Researcher: The target is bacterial thioredoxin: MTTQDLTAEQFNATIENNDIVLVDFWASWCGPCRQFGPTFHASSEKHPDIVHAKVDTEAEQQLAAAAQIRSIPTLMAFKKGKLLFNQPGALPPAALEDLVQQIRDFDVEAAQPDQS

The starting nanobody is: EVQLVESGGGLVQAGGSLRLFCAASGFKFRQASMAWLRQAPGKRREWVADINFVGFTNYADSVKDRFTISRDNAKNTVSLQMNSLKPEDTAIYFCARLPIGYFGGPYYREDNVEYWGQGTQVTVSS

Computed backbone of the complex, before any changes:
């Protein structure tokens, strides 16, 4: 599976309907974004079971604002509809692979319930 | 029950260094996002640094390049290495747990803190 471009209309459904979703917020004028693109694409080929979505912040300005994107690239990761990772900056390939492995191992149901 | 216990505070000369520790219990530490906050006398509590479950870190501009947050998942601890300390760093320092996936940085909101400890005093003399 390759990367897929998401629009504001598709964003919530994509996150809700897929187990793990990675989202790369980018723009064509952004040098670090262009440098991260090949790394993100390679990850999508290695992990076809994980949605690798790209959001062009120039085309989807309202989505980027709603997601509070204030610098690009920004990488978000969702599992079972829950946001687990949200950081500005590109990741080197090894760091992205490590993130994927930690997301796969993350137990959403065991995330800390209130123990009153 | 969730407990966060800070230690390592004290009195130090300006330009000196100090290392704070936070012992965490009562939750799955490996999957948690953790932070350090501080409160100077008469001021609001401010965000200092945070670290997420994969080890990615964020820092307030006032401490960037001087402070380093780290975590030890085997010991369930978060630490804050504070170098080149200034009198302005004088405060009570609190360990805190944040919601998973919460983006810290300059848009941090204190009302998102899930738990925080009793704090440890750091005093930097001129």
């Amino acid at each position: 599976m390759t990367t897929q471009d998401l629009t504001a209309e598709q964003f919530n459904a994509t996150i809700e309907n897929n187990d793990i979703v990675l989202v790369d917020f980018w723009a064509s004028w952004c040098g670090p974004c262009r440098q991260f693109g090949p790394t993100f694409h390679a990850s999508s080929e290695k992990h076809p079971d994980i949605v690798h979505a790209k959001v062009d912040t120039e085309a989807e300005q309202q989505l980027a604002a709603a997601a509070q994107i204030r610098s690009i690239p920004t990488l978000m990761a969702f599992k079972k509809g829950k946001l687990l990772f949200n950081q500005p900056g590109a990741l080197p390939p090894a760091a992205l692979e490590d993130l994927v492995q930690q997301i796969r191992d993350f137990d959403v149901e065991a995330a800390q319930p209130d123990q009153s | 029950e969730v407990q966060l216990v800070e230690s390592g505070g004290g009195l130090v000369q300006a330009g000196g260094s100090l290392r704070l520790f936070c012992a965490a219990s009562g939750f799955k530490f490996r999957q948690a996002s953790m932070a350090w906050l501080r409160q100077a006398p008469g001021k609001r509590r401010e965000w200092v640094a945070d670290i997420n479950f994969v080890g990615f870190t964020n820092y307030a501009d006032s401490v960037k390049d001087r402070f380093t947050i780290s975590r030890d998942n085997a010991k369930n601890t978060v630490s804050l290495q504070m170098n080149s300390l200034k009198p302005e760093d004088t405060a009570i320092y609190f360990c805190a747990r944040l919601p998973i996936g919460y983006f810290g940085g300059p848009y941090y909101r204190e009302d998102n803190v899930e738990y925080w400890g009793q704090g440890t005093q750091v005093t930097v003399s001129s």

Modeller: All structures and outcomes here come from computed models of the interface, not from measurements.

Researcher: With the starting nanobody as the reference, what does Gln31Met in CDR1 do?

Modeller: Predicted affinity falls sharply. Gln31 rests against the target's Phe106 and Asp107 and hydrogen-bonds to the Asp107 backbone. The mutant has no reliable binding pose, plausibly because methionine lacks the amide for that bond.

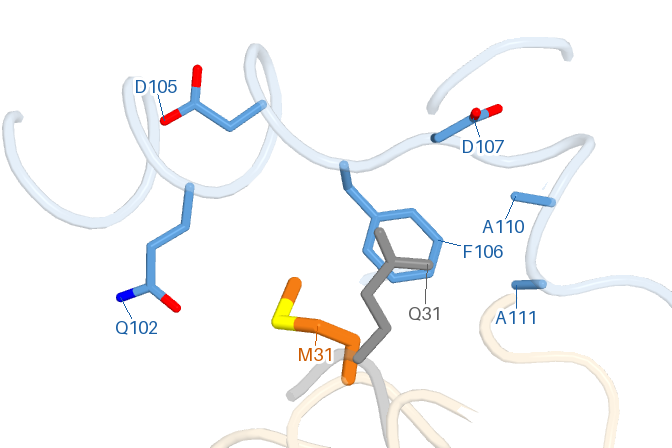
Gln31Met near target Phe106 and Asp107, with the old side chain gray, the new one orange and target residues blue. Throughout, dashed lines are the polar contacts of just the one model drawn; the text follows the consensus of the predictions, so the two can differ.

Researcher: What about Val54Ser in CDR2?

Modeller: It is expected to hurt badly. Val54 sits against target Phe85, Leu99 and Gln102. Small, polar serine probably covers this largely nonpolar patch poorly, and the nanobody's placement becomes uncertain.

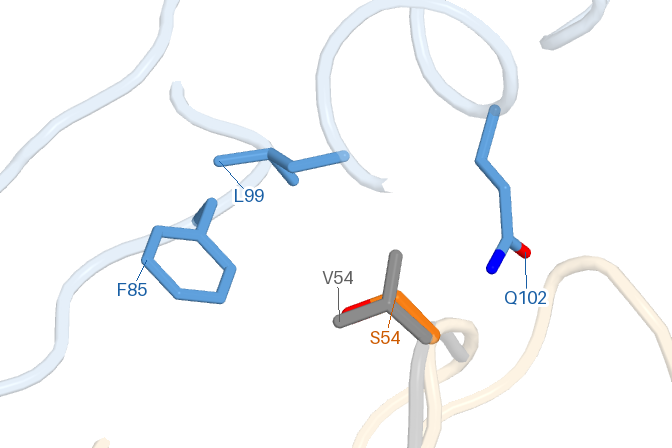
Val54Ser, overlaid on the reference pose, near target Phe85, Leu99 and Gln102.

Researcher: And Gln31Met with Tyr115Ser in CDR3?

Modeller: The pair comes out far behind in the prediction, with no dependable pose. Tyr115 only grazes target Asp114 in the reference, and Gln31Met alone could account for the loss.

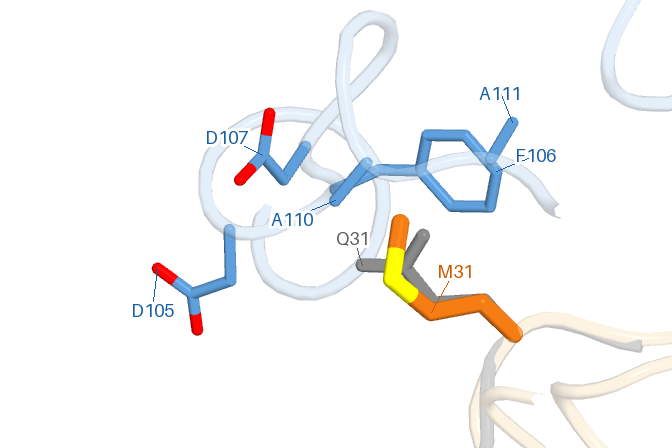
Gln31Met, overlaid on the reference pose, near target Phe106 and Asp107.

Researcher: How does Val54Tyr fare?

Modeller: Predicted affinity decreases steeply, and no convincing complex forms. Tyrosine may be too bulky for valine's place beside target Phe85 and Leu99. Taken with serine, this suggests that both size and polarity matter.

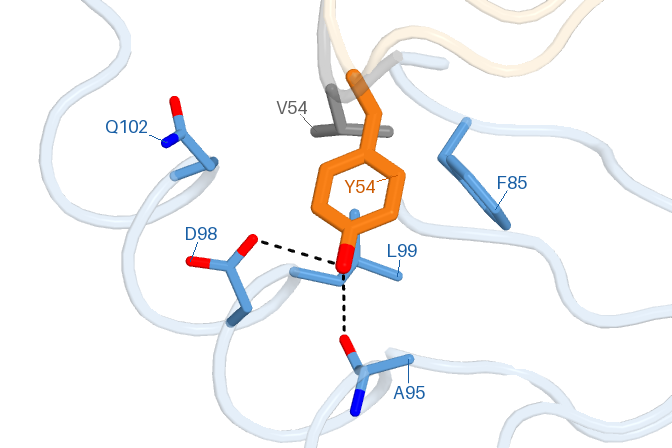
Val54Tyr beside target Phe85, Leu99 and Gln102.

Researcher: What about Phe103Asn in CDR3?

Modeller: Predicted affinity rises, and this design becomes the reference. Phenylalanine lies against target Asn86, Gln87 and Pro88, whereas asparagine only brushes them. An amide may suit this fairly polar stretch, though the contacts alone don't explain the gain.

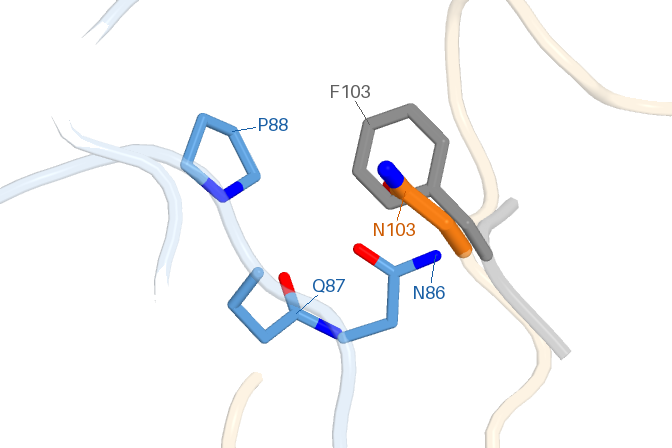
Phe103Asn beside target Asn86, Gln87 and Pro88.

Researcher: And Val54Glu with Ile100Phe in CDR3?

Modeller: Together they are predicted to be very damaging, leaving the pose unresolved. Val54 meets target Phe85 and Gln102, while Ile100 meets target Leu84 and Phe106. Burying a charge or crowding in a ring could each be responsible.

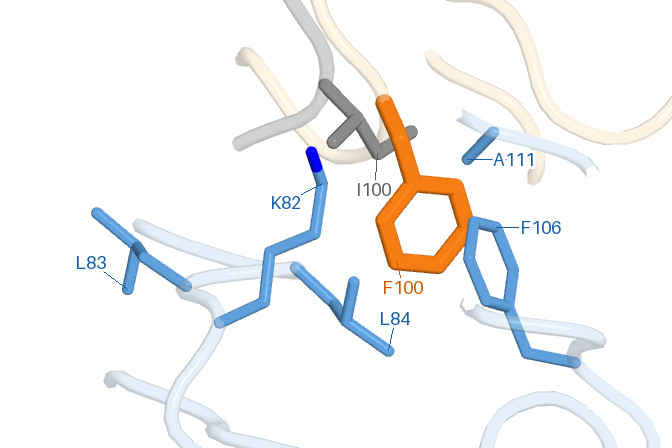
Ile100Phe, overlaid on the reference pose, near target Leu84 and Phe106.

Researcher: What do Lys28Tyr, Gln31Met and Asn52Gln do across CDR1 and CDR2?

Modeller: Predicted affinity falls a long way, and the nanobody cannot be placed reliably. In the reference, Lys28 skims target Asp107 and Ala110, and Asn52 skims target Phe85 and Gln87. Losing Gln31's hydrogen bond may be enough, so the other mutations can't be judged.

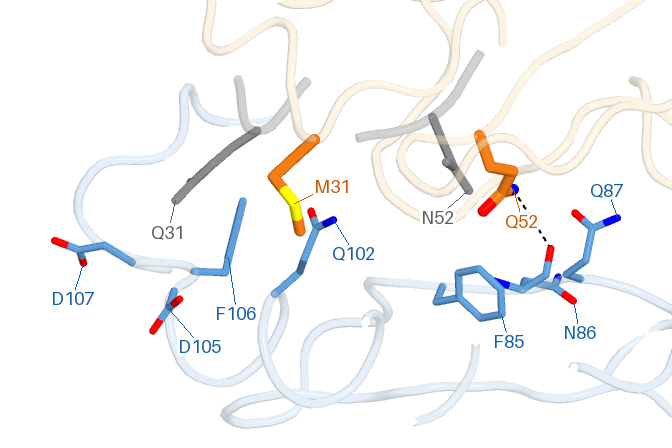
Gln31Met and Asn52Gln near target Phe85, Gln87, Phe106 and Asp107.

Researcher: How about Phe53Arg in CDR2?

Modeller: It is expected to hurt greatly. The ring nestles against target Leu84, Gln102 and Phe106. Arginine gives no trustworthy pose, probably because its charge suits this mostly hydrophobic surface poorly.

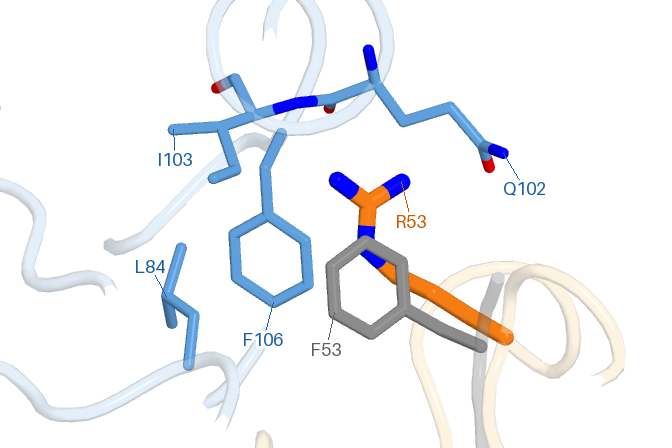
Phe53Arg, overlaid on the reference pose, near target Leu84, Gln102 and Phe106.

Researcher: And Phe56Tyr and Asn58Phe in CDR2, with Arg97Tyr in CDR3?

Modeller: That design lands far behind in the prediction, its binding mode unclear. In the reference, Phe56 covers target Phe85, Gln87 and Leu91, while Asn58 and Arg97 lightly touch target Gln87 and Pro113, respectively. The added rings may crowd the interface, but no mutation is isolated.

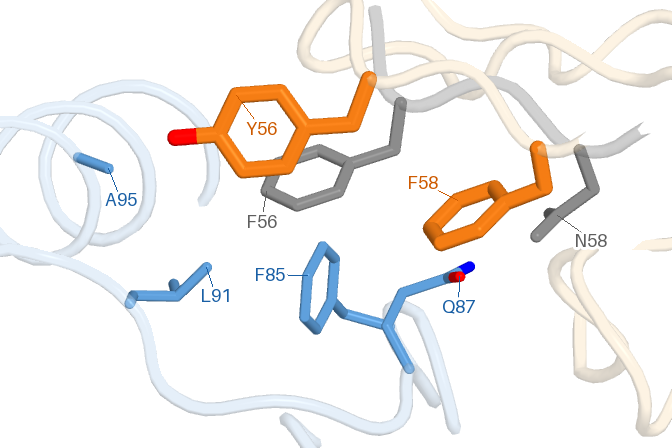
Phe56Tyr and Asn58Phe near target Phe85, Gln87 and Leu91.

Researcher: What does Tyr107Asp in CDR3 do?

Modeller: Predicted affinity is about unchanged, so the reference stays. Tyrosine leans on target Gln68 and Arg70 and hydrogen-bonds to their backbones. Aspartate keeps contact with Arg70 and forms a salt bridge with it, apparently an even trade.

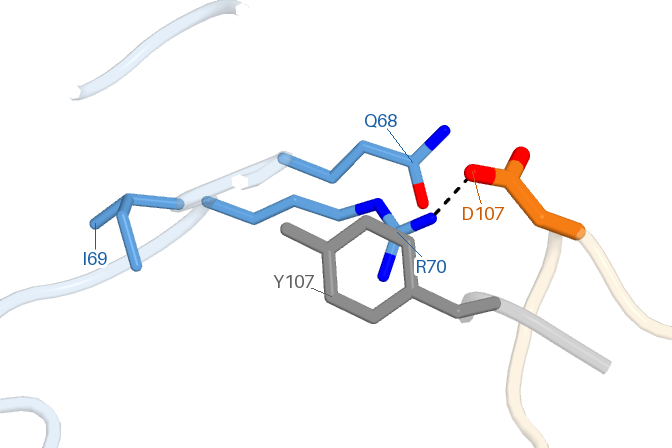
Tyr107Asp beside target Gln68 and Arg70.

Researcher: What about Phe56Trp, with Gly101Gln and Tyr102Ser in CDR3?

Modeller: Predicted affinity decreases sharply, and no clear pose emerges. Tryptophan may overfill Phe56's site on target Phe85, Gln87 and Leu91. Gly101 runs lightly along the target strand from Leu83 to Asn86, where a side chain might not fit, while Tyr102 has no consistent contact. Their effects can't be separated.

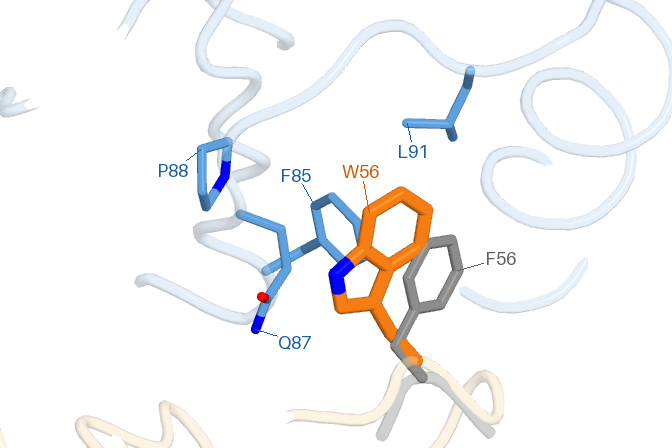
Phe56Trp beside target Phe85, Gln87 and Leu91.

Researcher: And Tyr107Asn?

Modeller: It is predicted to be tolerated, without displacing the reference. Asparagine loses the backbone hydrogen bonds and only just reaches target Gln68 and Arg70, suggesting that tyrosine's contacts there add little.

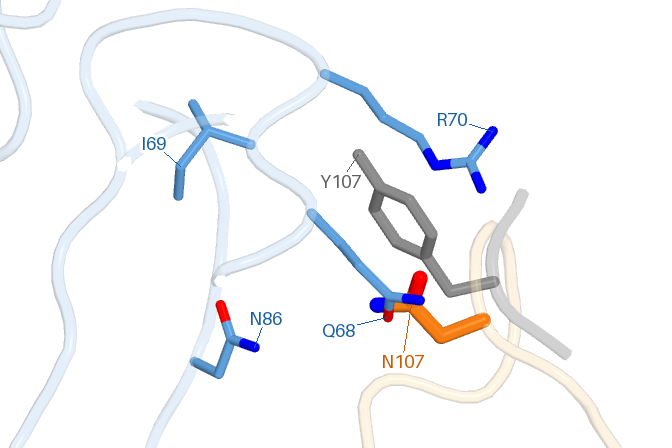
Tyr107Asn beside target Gln68 and Arg70.

Researcher: How do Val54Asn, Gly101Trp and Tyr107Glu fare together?

Modeller: They are predicted to be severely damaging, with no credible pose. Asparagine puts a polar group where valine meets target Phe85, and tryptophan adds bulk beside the target strand. Either seems a likelier cause than glutamate near target Arg70, since aspartate is tolerated there.

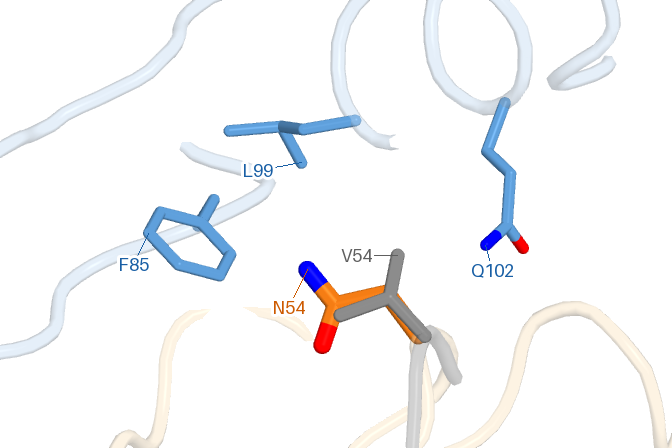
Val54Asn, overlaid on the reference pose, near target Phe85, Leu99 and Gln102.

Researcher: What does Ile100Asn do?

Modeller: Predicted affinity increases greatly, making this the reference. Isoleucine contacts target Leu84 and Phe106, and asparagine keeps only Leu84. However, the nanobody's Gly101 backbone gains a hydrogen bond to target Asn86, and its Val2 now meets target Pro113. Asparagine may let CDR3 settle better against the strand.

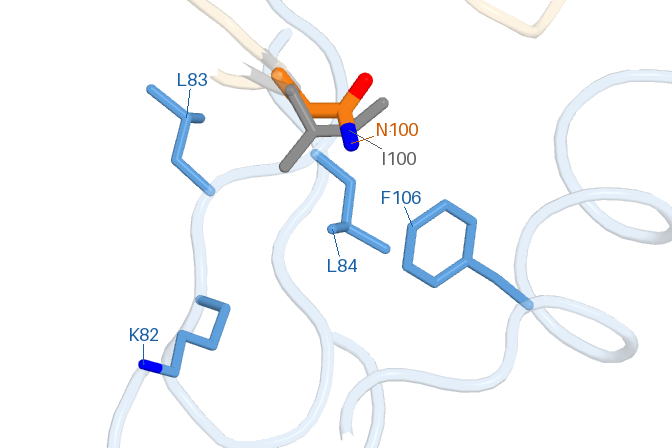
Ile100Asn beside target Leu84 and Phe106.

Researcher: And Gln31Asn, Asn100Leu and Asn103Thr?

Modeller: Predicted affinity falls heavily. Asn31 touches target Phe106 and Ala111 but loses the bond to the Asp107 backbone, perhaps being too short. Leu100 contacts target Leu84 and Phe106, Thr103 hydrogen-bonds to the target's Asn86 backbone, and Val2 leaves target Pro113. The lost bond and a hydrophobic residue returning to position 100 are both suspects.

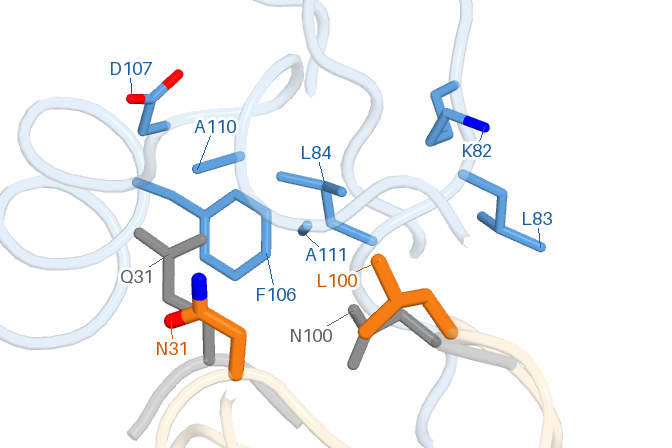
Gln31Asn and Asn100Leu near target Leu84, Phe106, Asp107 and Ala111.

Researcher: What about Phe53Val with Asn58Trp?

Modeller: This comes out far behind in the prediction, in a different pose. Val53 loses the ring's hold on target Leu84 and Phe106. Trp58 gives up asparagine's hydrogen bond to target Gln87 and lies against Phe85, Asp98, Leu99 and Gln102 instead. Either mutation could drive the shift.

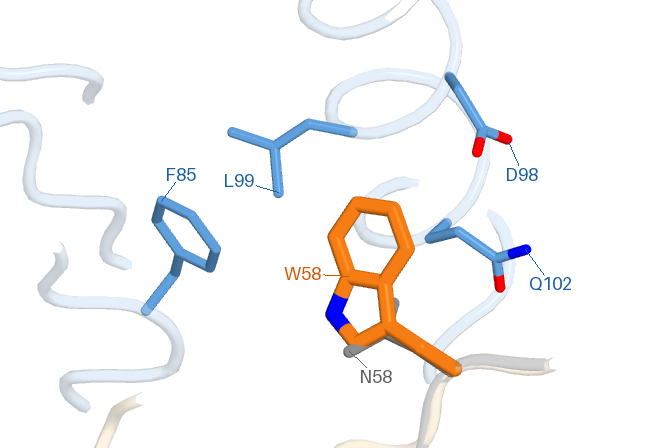
Asn58Trp near target Phe85, Asp98, Leu99 and Gln102, with the reference overlaid on the new pose.

Researcher: How about Lys28Thr, Phe56Tyr and Tyr115Phe?

Modeller: The combination is predicted to be advantageous and becomes the reference. Thr28 still brushes target Ala110 but no longer Asp107, and Tyr56 keeps the ring's contacts with target Phe85, Gln87 and Leu91. The ring at 115 moves from target Pro113 to Asp114, and the nanobody's Val2 also loses Pro113. These contacts don't clearly explain the gain.

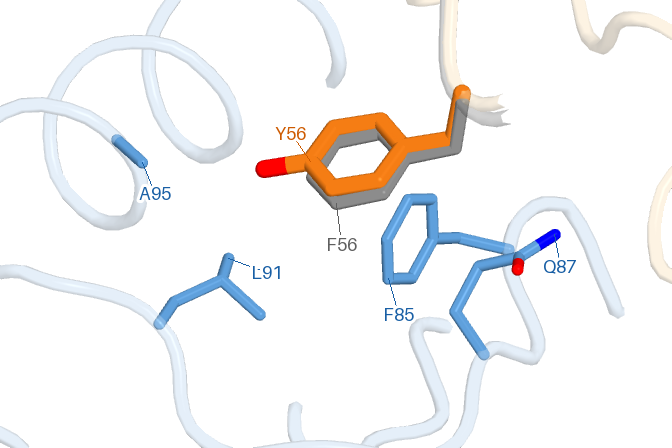
Phe56Tyr beside target Phe85, Gln87 and Leu91.

Researcher: And Ser33Asp in CDR1 with Phe115Tyr?

Modeller: Predicted affinity rises, and both are kept. Asp33 grazes target Leu84, where serine has no lasting contact. The restored Tyr115 rests on target Pro113 and hydrogen-bonds to the Asp114 backbone, which phenylalanine's ring cannot do. Asn100 also gains target Phe106, and Asn103 bonds to the target's Asn86 backbone. Neither mutation can take sole credit.

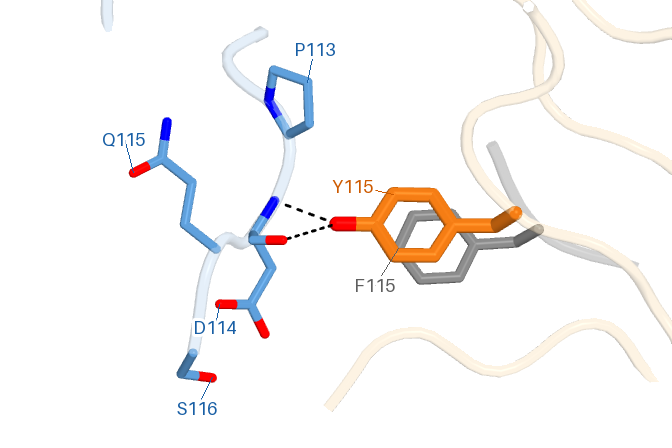
Phe115Tyr beside target Pro113 and Asp114.

Researcher: Which design is best overall?

Modeller: That last one, with predicted affinity far above the start and a confidently modelled interface. It carries Lys28Thr, Ser33Asp, Phe56Tyr, Ile100Asn and Phe103Asn: EVQLVESGGGLVQAGGSLRLFCAASGFTFRQADMAWLRQAPGKRREWVADINFVGYTNYADSVKDRFTISRDNAKNTVSLQMNSLKPEDTAIYFCARLPNGYNGGPYYREDNVEYWGQGTQVTVSS

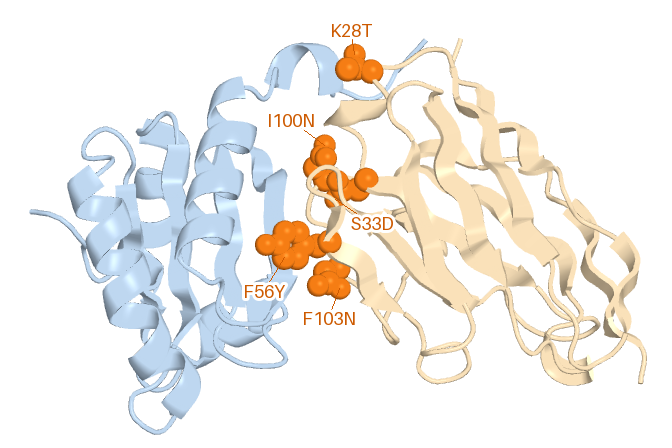
The final complex, with the target pale blue, the nanobody pale orange and side chains that differ from the start as orange spheres.

Researcher: What does this target want from a binder?

Modeller: The predictions favor covering the target's hydrophobic Leu84, Phe85, Leu91 and Phe106 with the nanobody's aromatic Phe53, compact Val54 and a phenylalanine or tyrosine at 56. Around that core, they favor hydrogen bonds to the target backbone: Gln31 to Asp107, Gly101 to Leu84, Asn103 to Asn86 and Tyr115 to Asp114. Asparagine is preferred over the original hydrophobic residues at nanobody positions 100 and 103, while 107 accepts tyrosine, aspartate or asparagine.

They argue against methionine at 31, arginine at 53, and polar or bulky replacements at 54. Large side chains at 58 and 101 also look risky, though that evidence comes only from combined mutations.